Designing a minibinder for a Brevibacillus CxxH/CxxC protein

The target is the CxxH/CxxC protein from Brevibacillus.

Target sequence: MKNEDAKERTLRIQGKDVELQAGFPVVVSCMEDVEVAIDEYVDQYETAPDTFRRADVEDETVPHVCGECGGTGEIVLLKEKGM

Starting binder sequence: ESREERRERRLARLAGGDAAAEAYGDMLREPLARVAGRSPETITPESVVEMLRSMTPEEVKEVFRSYAEMNIRAA

Predicted starting complex, target first:
Amino acid sequence: MKNEDAKERTLRIQGKDVELQAGFPVVVSCMEDVEVAIDEYVDQYETAPDTFRRADVEDETVPHVCGECGGTGEIVLLKEKGM
Amino acid sequence: ESREERRERRLARLAGGDAAAEAYGDMLREPLARVAGRSPETITPESVVEMLRSMTPEEVKEVFRSYAEMNIRAA
Repeated sequence: MKNEDAKERTLRIQGKDVELQAGFPVVVSCMEDVEVAIDEYVDQYETAPDTFRRADVEDETVPHVCGECGGTGEIVLLKEKGM
Repeated sequence: ESREERRERRLARLAGGDAAAEAYGDMLREPLARVAGRSPETITPESVVEMLRSMTPEEVKEVFRSYAEMNIRAA
């Protein structure tokens, strides 16, 4: 079996498996910075991200802190495959 | 560069009609309608960027917050 990271990724969210679209990152923000996080996501990847509460994401590899300020991660931005 | 300056630069660039402008128009039409008190059918995707430019930073933040809240998925 290959040990390649992150080519195709599935996260567990509220007990369901969510398969991620390759080439699109997982980004975490606080509510204060969610505007900037969404703006940057759309600007760079030219698509609207899917949004989830960090509290619902059961995967420990997803950060618990905001990527903009380092404060509490509240919202997770990602792109689900097929969406 | 401040967050406001970054946002303004991106909104100006999006006014040129690129793929990101279409994404903004599609994603923010309903949240914007809610904040503005209008029916979503009265807002075209093309007009969304222009409407956002006329809003205060606090109003724009509310639109994005509304987007995030309206689109929070339970999986």

All structures and binding effects described here are computed predictions, and none has been measured.

Suppose Asn71→Pro were present in the starting binder. Would it become a poorer binder of the target?

Result: No, it is predicted to be a better one. This binder loop residue loses its backbone hydrogen bond to target Thr51, and some other contacts go too. In exchange, binder Arg10, Tyr67 and Ala68 settle against target Glu35, Thr51 and Ile75, respectively. Proline restricts the backbone and may help seat the helix before it. This design becomes the parent sequence, against which new mutations are judged.

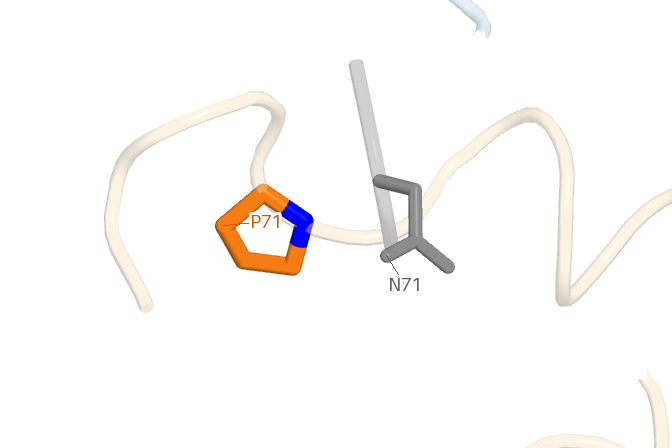
Asn71→Pro, with the old binder laid onto the new pose, the old side chain gray and the new one orange; target residues, blue in other close-ups, are too distant to appear. In every panel, a dashed line is a polar contact in that particular model; the discussion ignores those that don't recur across predictions.

How does binding shift, if at all, with Gly25→Arg/Lys61→Gln?

Result: Predicted binding shifts upward. In the binder's fourth helix, Lys61 forms a salt bridge with target Glu32, whereas Gln61 only grazes target Glu35. Binder position 25, in the second helix, has no lasting contact before or after. Binder Arg13 gains packing against target Val42, but the contacts do not clearly explain the improvement. Both mutations join the parent sequence.

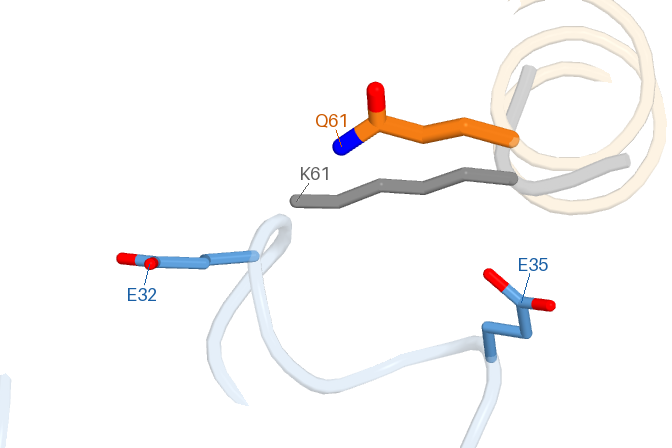
Lys61→Gln beside target Glu32 and Glu35.

Does Phe64→Asn weaken the interaction between the binder and the target?

Result: Yes, it greatly weakens the predicted interaction. Phe64, in the binder's fourth helix, lies against Glu35 and Ile38 of a target helix. Asparagine hydrogen-bonds to that glutamate but no longer reaches the isoleucine, which suggests that a polar bond cannot replace the ring's hydrophobic packing. The parent sequence stands.

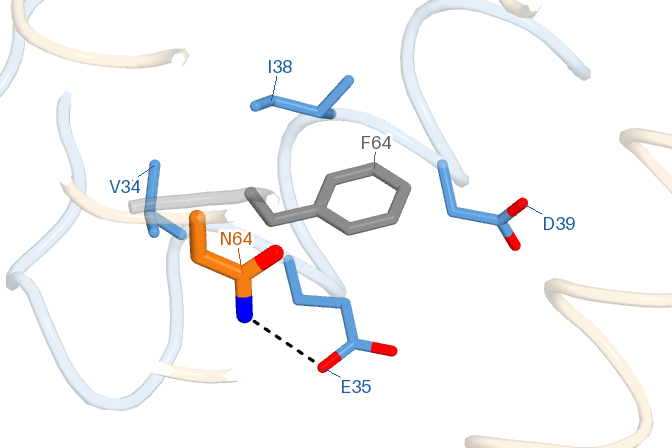
Phe64→Asn with target Val34, Glu35, Ile38 and Asp39.

Suppose Phe64→His were present instead. Would the design be a poorer binder?

Result: Yes, a far poorer one is predicted. Histidine rests on target Val34 in place of Glu35 and Ile38. The binder moves, and its Arg10 and Tyr24 lose their polar links to target Asp39. A smaller, more polar ring apparently cannot fill this site, so the parent sequence keeps phenylalanine.

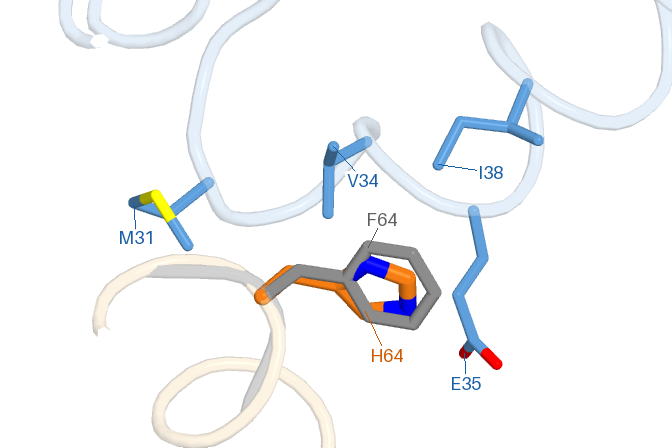
Phe64→His, with the old binder laid onto the new pose, near target Met31, Val34, Glu35 and Ile38.

Can you tell how binding shifts, if at all, with Val60→Gln?

Result: Computed binding shifts downward. At this position in the binder's fourth helix, either residue only brushes target Glu35, so the contacts leave the decline unexplained. Valine may support the binder's own packing, and it stays.

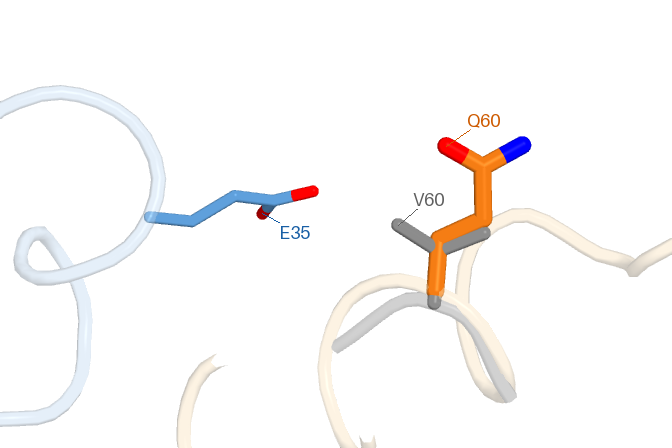
Val60→Gln beside target Glu35.

Does Tyr24→Leu/Arg53→Glu weaken the interaction?

Result: No, the modelled interaction is essentially unaffected. In the binder's second helix, Leu24 keeps tyrosine's contact with target Val42 but gives up the packing against Ile38 and the hydrogen bond to Asp39. Binder position 53, in the third helix, has no steady contact either way. A hydrophobic contact may be enough at position 24, though leucine is not tested alone. Neither mutation is kept.

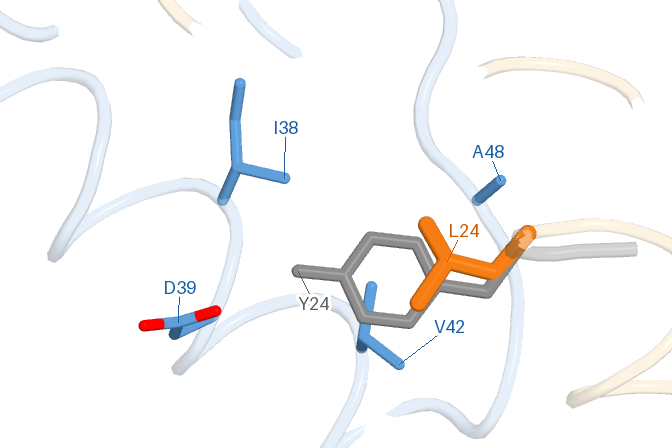
Tyr24→Leu with target Ile38, Asp39, Val42 and Ala48.

Suppose the binder carried Phe64→Leu/Glu69→Arg. Would it bind more poorly?

Result: Yes, it is predicted to bind far more poorly. Binder Leu64 still meets target Glu35 but misses Ile38, while binder position 69, on the same helix, lies against target Met31 with either side chain. The mutations cannot be separated, yet every replacement of binder Phe64 loses that isoleucine contact, pointing to a need for reach as well as hydrophobicity. The parent sequence is unchanged.

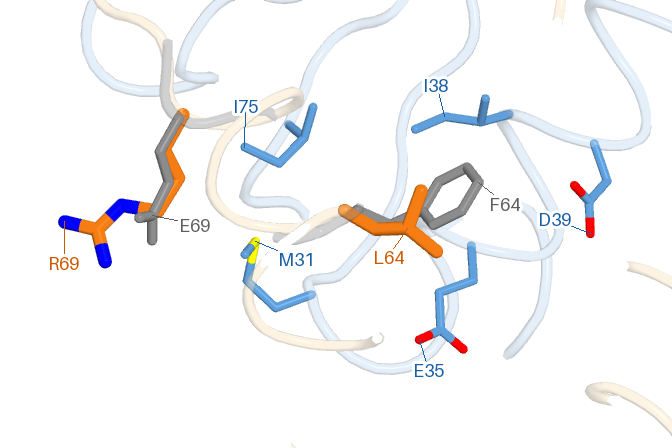
Phe64→Leu/Glu69→Arg with target Met31, Glu35, Ile38, Asp39 and Ile75.

Which way does binding move, if at all, with Val60→Thr/Ala68→Glu?

Result: Predicted binding moves sharply downward. Ala68, in the binder's fourth helix, nestles against target Val34 and Ile75, and its backbone hydrogen-bonds to target Thr51. Glutamate loses all this and merely skims target Met31 and Arg53 as the binder shifts. Binder Thr60 grazes target Glu35 just as valine does. A long, charged side chain in a tight hydrophobic site is the likelier cause, and both mutations are dropped.

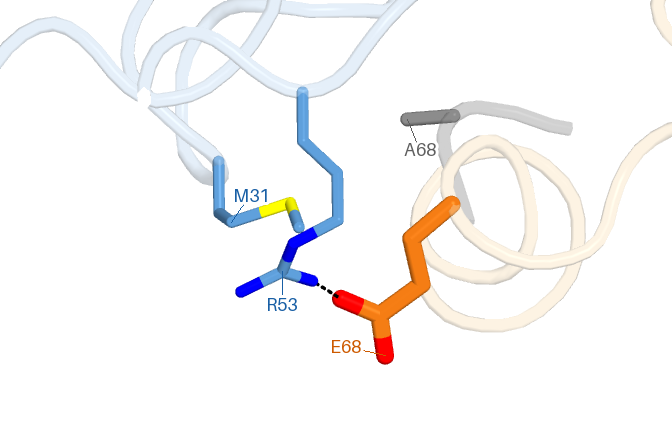
Ala68→Glu, with the old binder laid onto the new pose, near target Met31 and Arg53.

Does Met27→His/Glu59→Gln loosen the binder's hold on the target?

Result: No, the predicted interaction tightens. His27, in the binder's second helix, rests on target Ala48 as methionine does, and position 59, in its fourth helix, makes no lasting contact in either form. The contacts do not explain the gain, and neither mutation can claim it alone. Both enter the parent sequence.

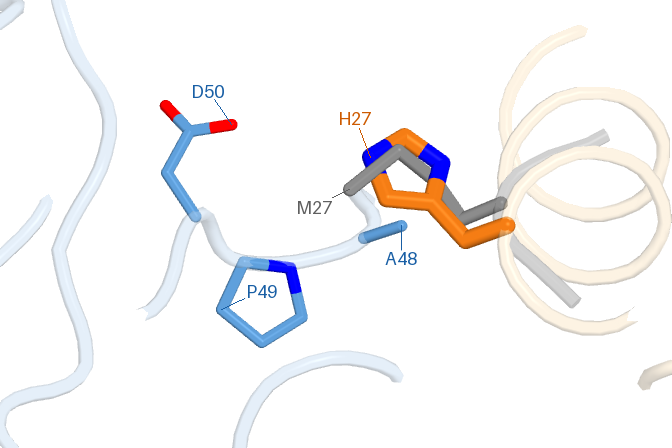
Met27→His with target Ala48, Pro49 and Asp50.

Suppose Met70→Ser were present. Would this design be a poorer binder?

Result: No, a better one is expected. Met70, in the loop after the binder's fourth helix, hardly reaches target Thr51, and serine has no steady contact. Binder Glu69 regains a contact with target Met31 that the preceding design loses. A small polar residue may suit a loop position where methionine has little target surface to cover. Serine is carried forward.

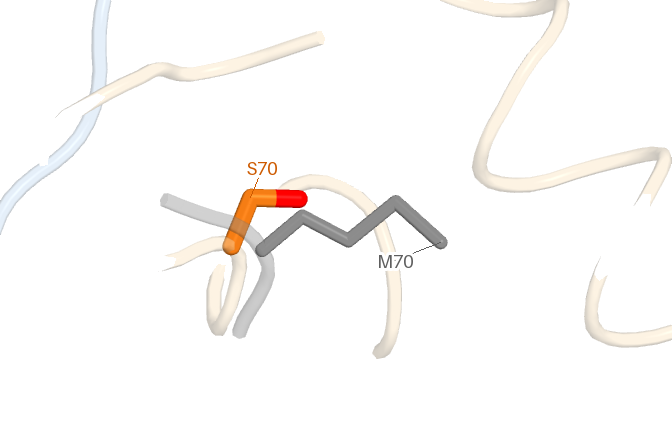
Met70→Ser, with no target residue near enough to be drawn.

How does binding shift, if at all, with the Ala20→Thr variant?

Result: Predicted binding stays about level. In the binder's second helix, threonine keeps alanine's packing against target Glu46 and adds a hydrogen bond to its backbone. That bond may only repay the cost of displacing water. The parent sequence keeps alanine.

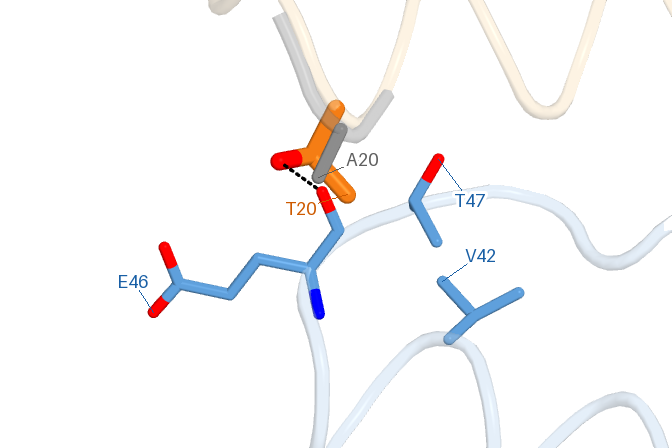
Ala20→Thr with target Val42, Glu46 and Thr47.

Does His27→Ala/Gln61→Met weaken the interaction?

Result: No, the computed interaction is much the same. Binder Ala27 only grazes target Ala48, where histidine sits more closely. Binder Met61 adds glancing contacts with target Met31 and Glu32 to the one glutamine makes with Glu35. The effects may be small or may cancel, and neither mutation is adopted.

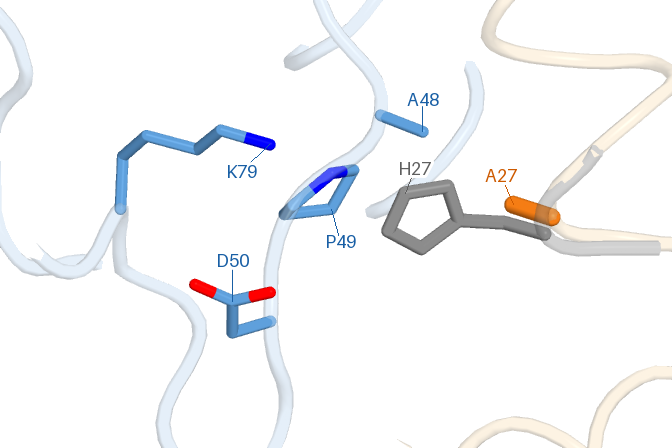
His27→Ala with target Ala48, Pro49, Asp50 and Lys79.

Suppose Arg6→Glu were introduced. Would the binder become a poorer one?

Result: Yes, a poorer one is predicted. Arg6, in the binder's first helix, leans on target Val36. Glutamate loses that contact, and the salt bridge from binder Arg9 to target Asp43 also disappears. This acidic face of the target probably repels an added negative charge. Arginine stays.

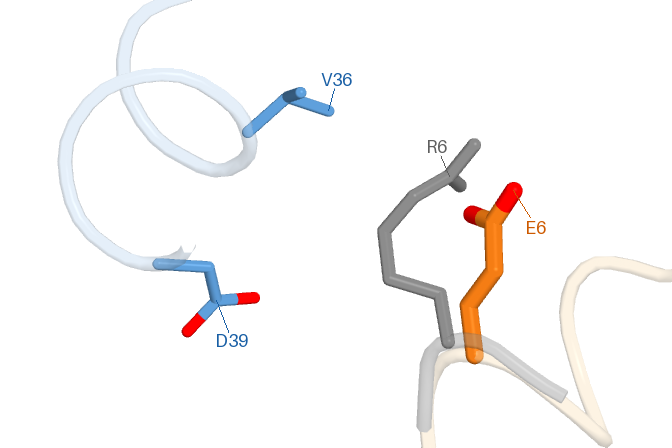
Arg6→Glu with target Val36 and Asp39.

What happens to binding, if anything, with His27→Val/Val60→Arg?

Result: Modelled binding falls steeply. Binder Val27 preserves the contact with target Ala48, while Arg60 loses valine's light touch on target Glu35. Farther away, binder Arg6 leaves target Val36, and binder Arg9 and Arg10 lose their salt bridges to target Asp43 and Asp39. Since glutamine is also unfavorable at position 60, a long polar residue there may disturb how the helices sit, though this pair does not isolate the cause. The parent sequence stands.

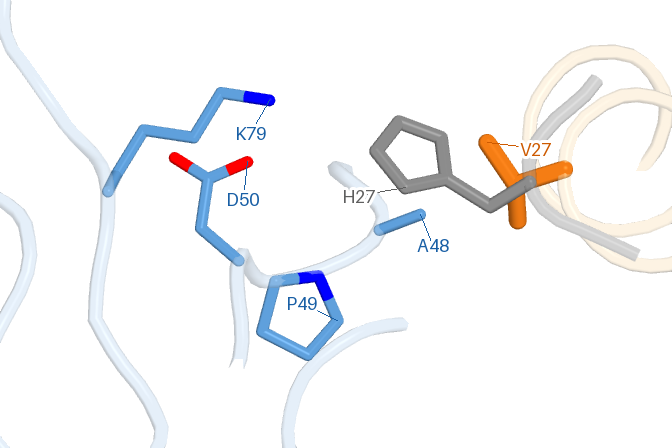
His27→Val with target Ala48, Pro49, Asp50 and Lys79.

Does Ala68→Asn/Ala74→Lys weaken the interaction with the target?

Result: Yes, the predicted interaction is far weaker. This design cannot be placed reliably on the target, so its contacts are unknown. In the parent sequence, loop residue Ala74 has no steady contact, whereas Ala68 fits against target Val34 and Ile75. Crowding there is a plausible cause, as with glutamate, but remains an inference. Both mutations are discarded.

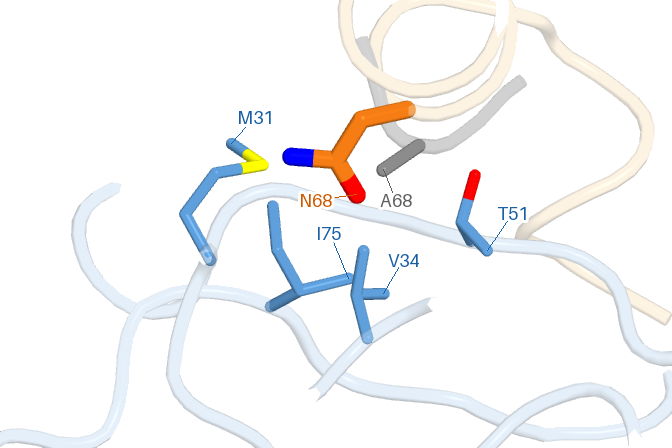
Ala68→Asn, with the variant laid onto the earlier design's pose, near target Met31, Val34, Thr51 and Ile75.

Suppose Tyr24→Lys/His27→Ile were present. Would this be a poorer binder?

Result: Yes, a much poorer one is predicted. Binder Lys24 forms salt bridges with target Asp39 and Asp43 and still meets Val42, but loses tyrosine's packing against target Ile38. Binder Ile27 stays on target Ala48, while binder Ala68 parts from target Val34. Leucine at position 24 also misses target Ile38 without an evident penalty, so the cost may lie in partly burying a charge, or in a branched residue at 27, as in the valine design. Neither mutation is kept.

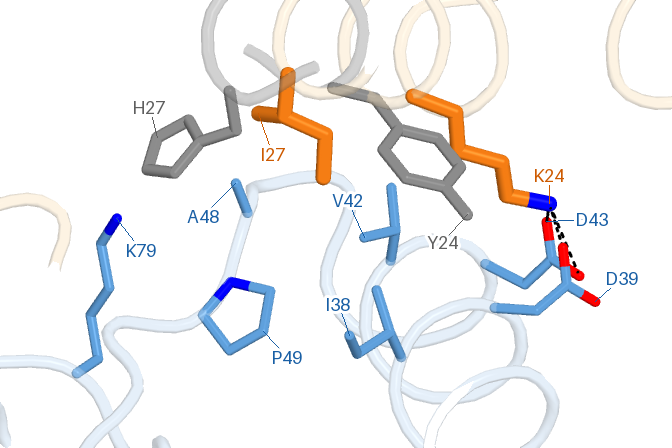
Tyr24→Lys/His27→Ile with target residues including Ile38, Asp39, Val42, Asp43 and Ala48.

The best design overall carries Gly25→Arg/Met27→His/Glu59→Gln/Lys61→Gln/Met70→Ser/Asn71→Pro. It is predicted to bind far better than the starting binder, and its interface is modelled with confidence.

Final binder sequence: ESREERRERRLARLAGGDAAAEAYRDHLREPLARVAGRSPETITPESVVEMLRSMTPEQVQEVFRSYAESPIRAA

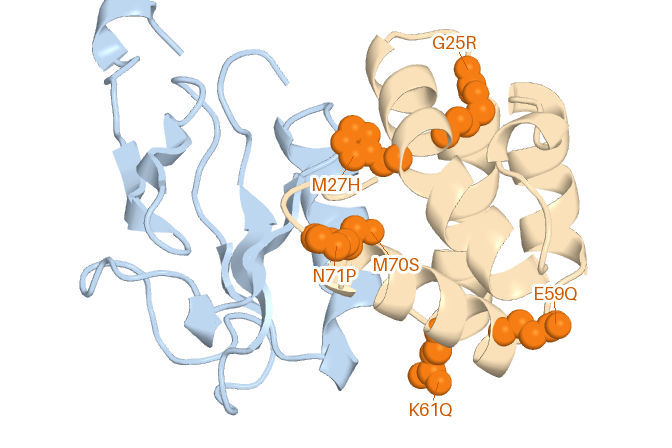
The whole final complex, with the target pale blue, the binder pale orange and the side chains that differ from the start as orange spheres.

What, then, does this target want from a binder? The predictions favor a hydrophobic center on the binder's fourth helix: a large nonpolar ring at 64 that reaches target Ile38 and, judging from paired mutations, a tiny side chain at 68 against target Val34 and Ile75. Binder Tyr67, never varied, adds packing on target Ile38 and hydrogen bonds to target Pro49 and Thr51.

Around that center, they favor a positive first helix, with binder Arg6 on target Val36 and binder Arg9, Arg10 and Arg13 pairing with the target's acidic Glu35, Asp39 and Asp43. Tyrosine or perhaps leucine suits binder position 24 over target Val42, and histidine suits 27 beside target Ala48. Serine and proline are favored at binder loop positions 70 and 71, even without steady target contacts.

The predictions argue against a smaller residue at binder position 64, an acid at 6 and a long polar residue at 60. Less certainly, they disfavor bulk at 68, lysine at 24 and valine or isoleucine at 27. Where a design gains a hydrogen bond or salt bridge at the expense of the central hydrophobic packing, they favor keeping the packing.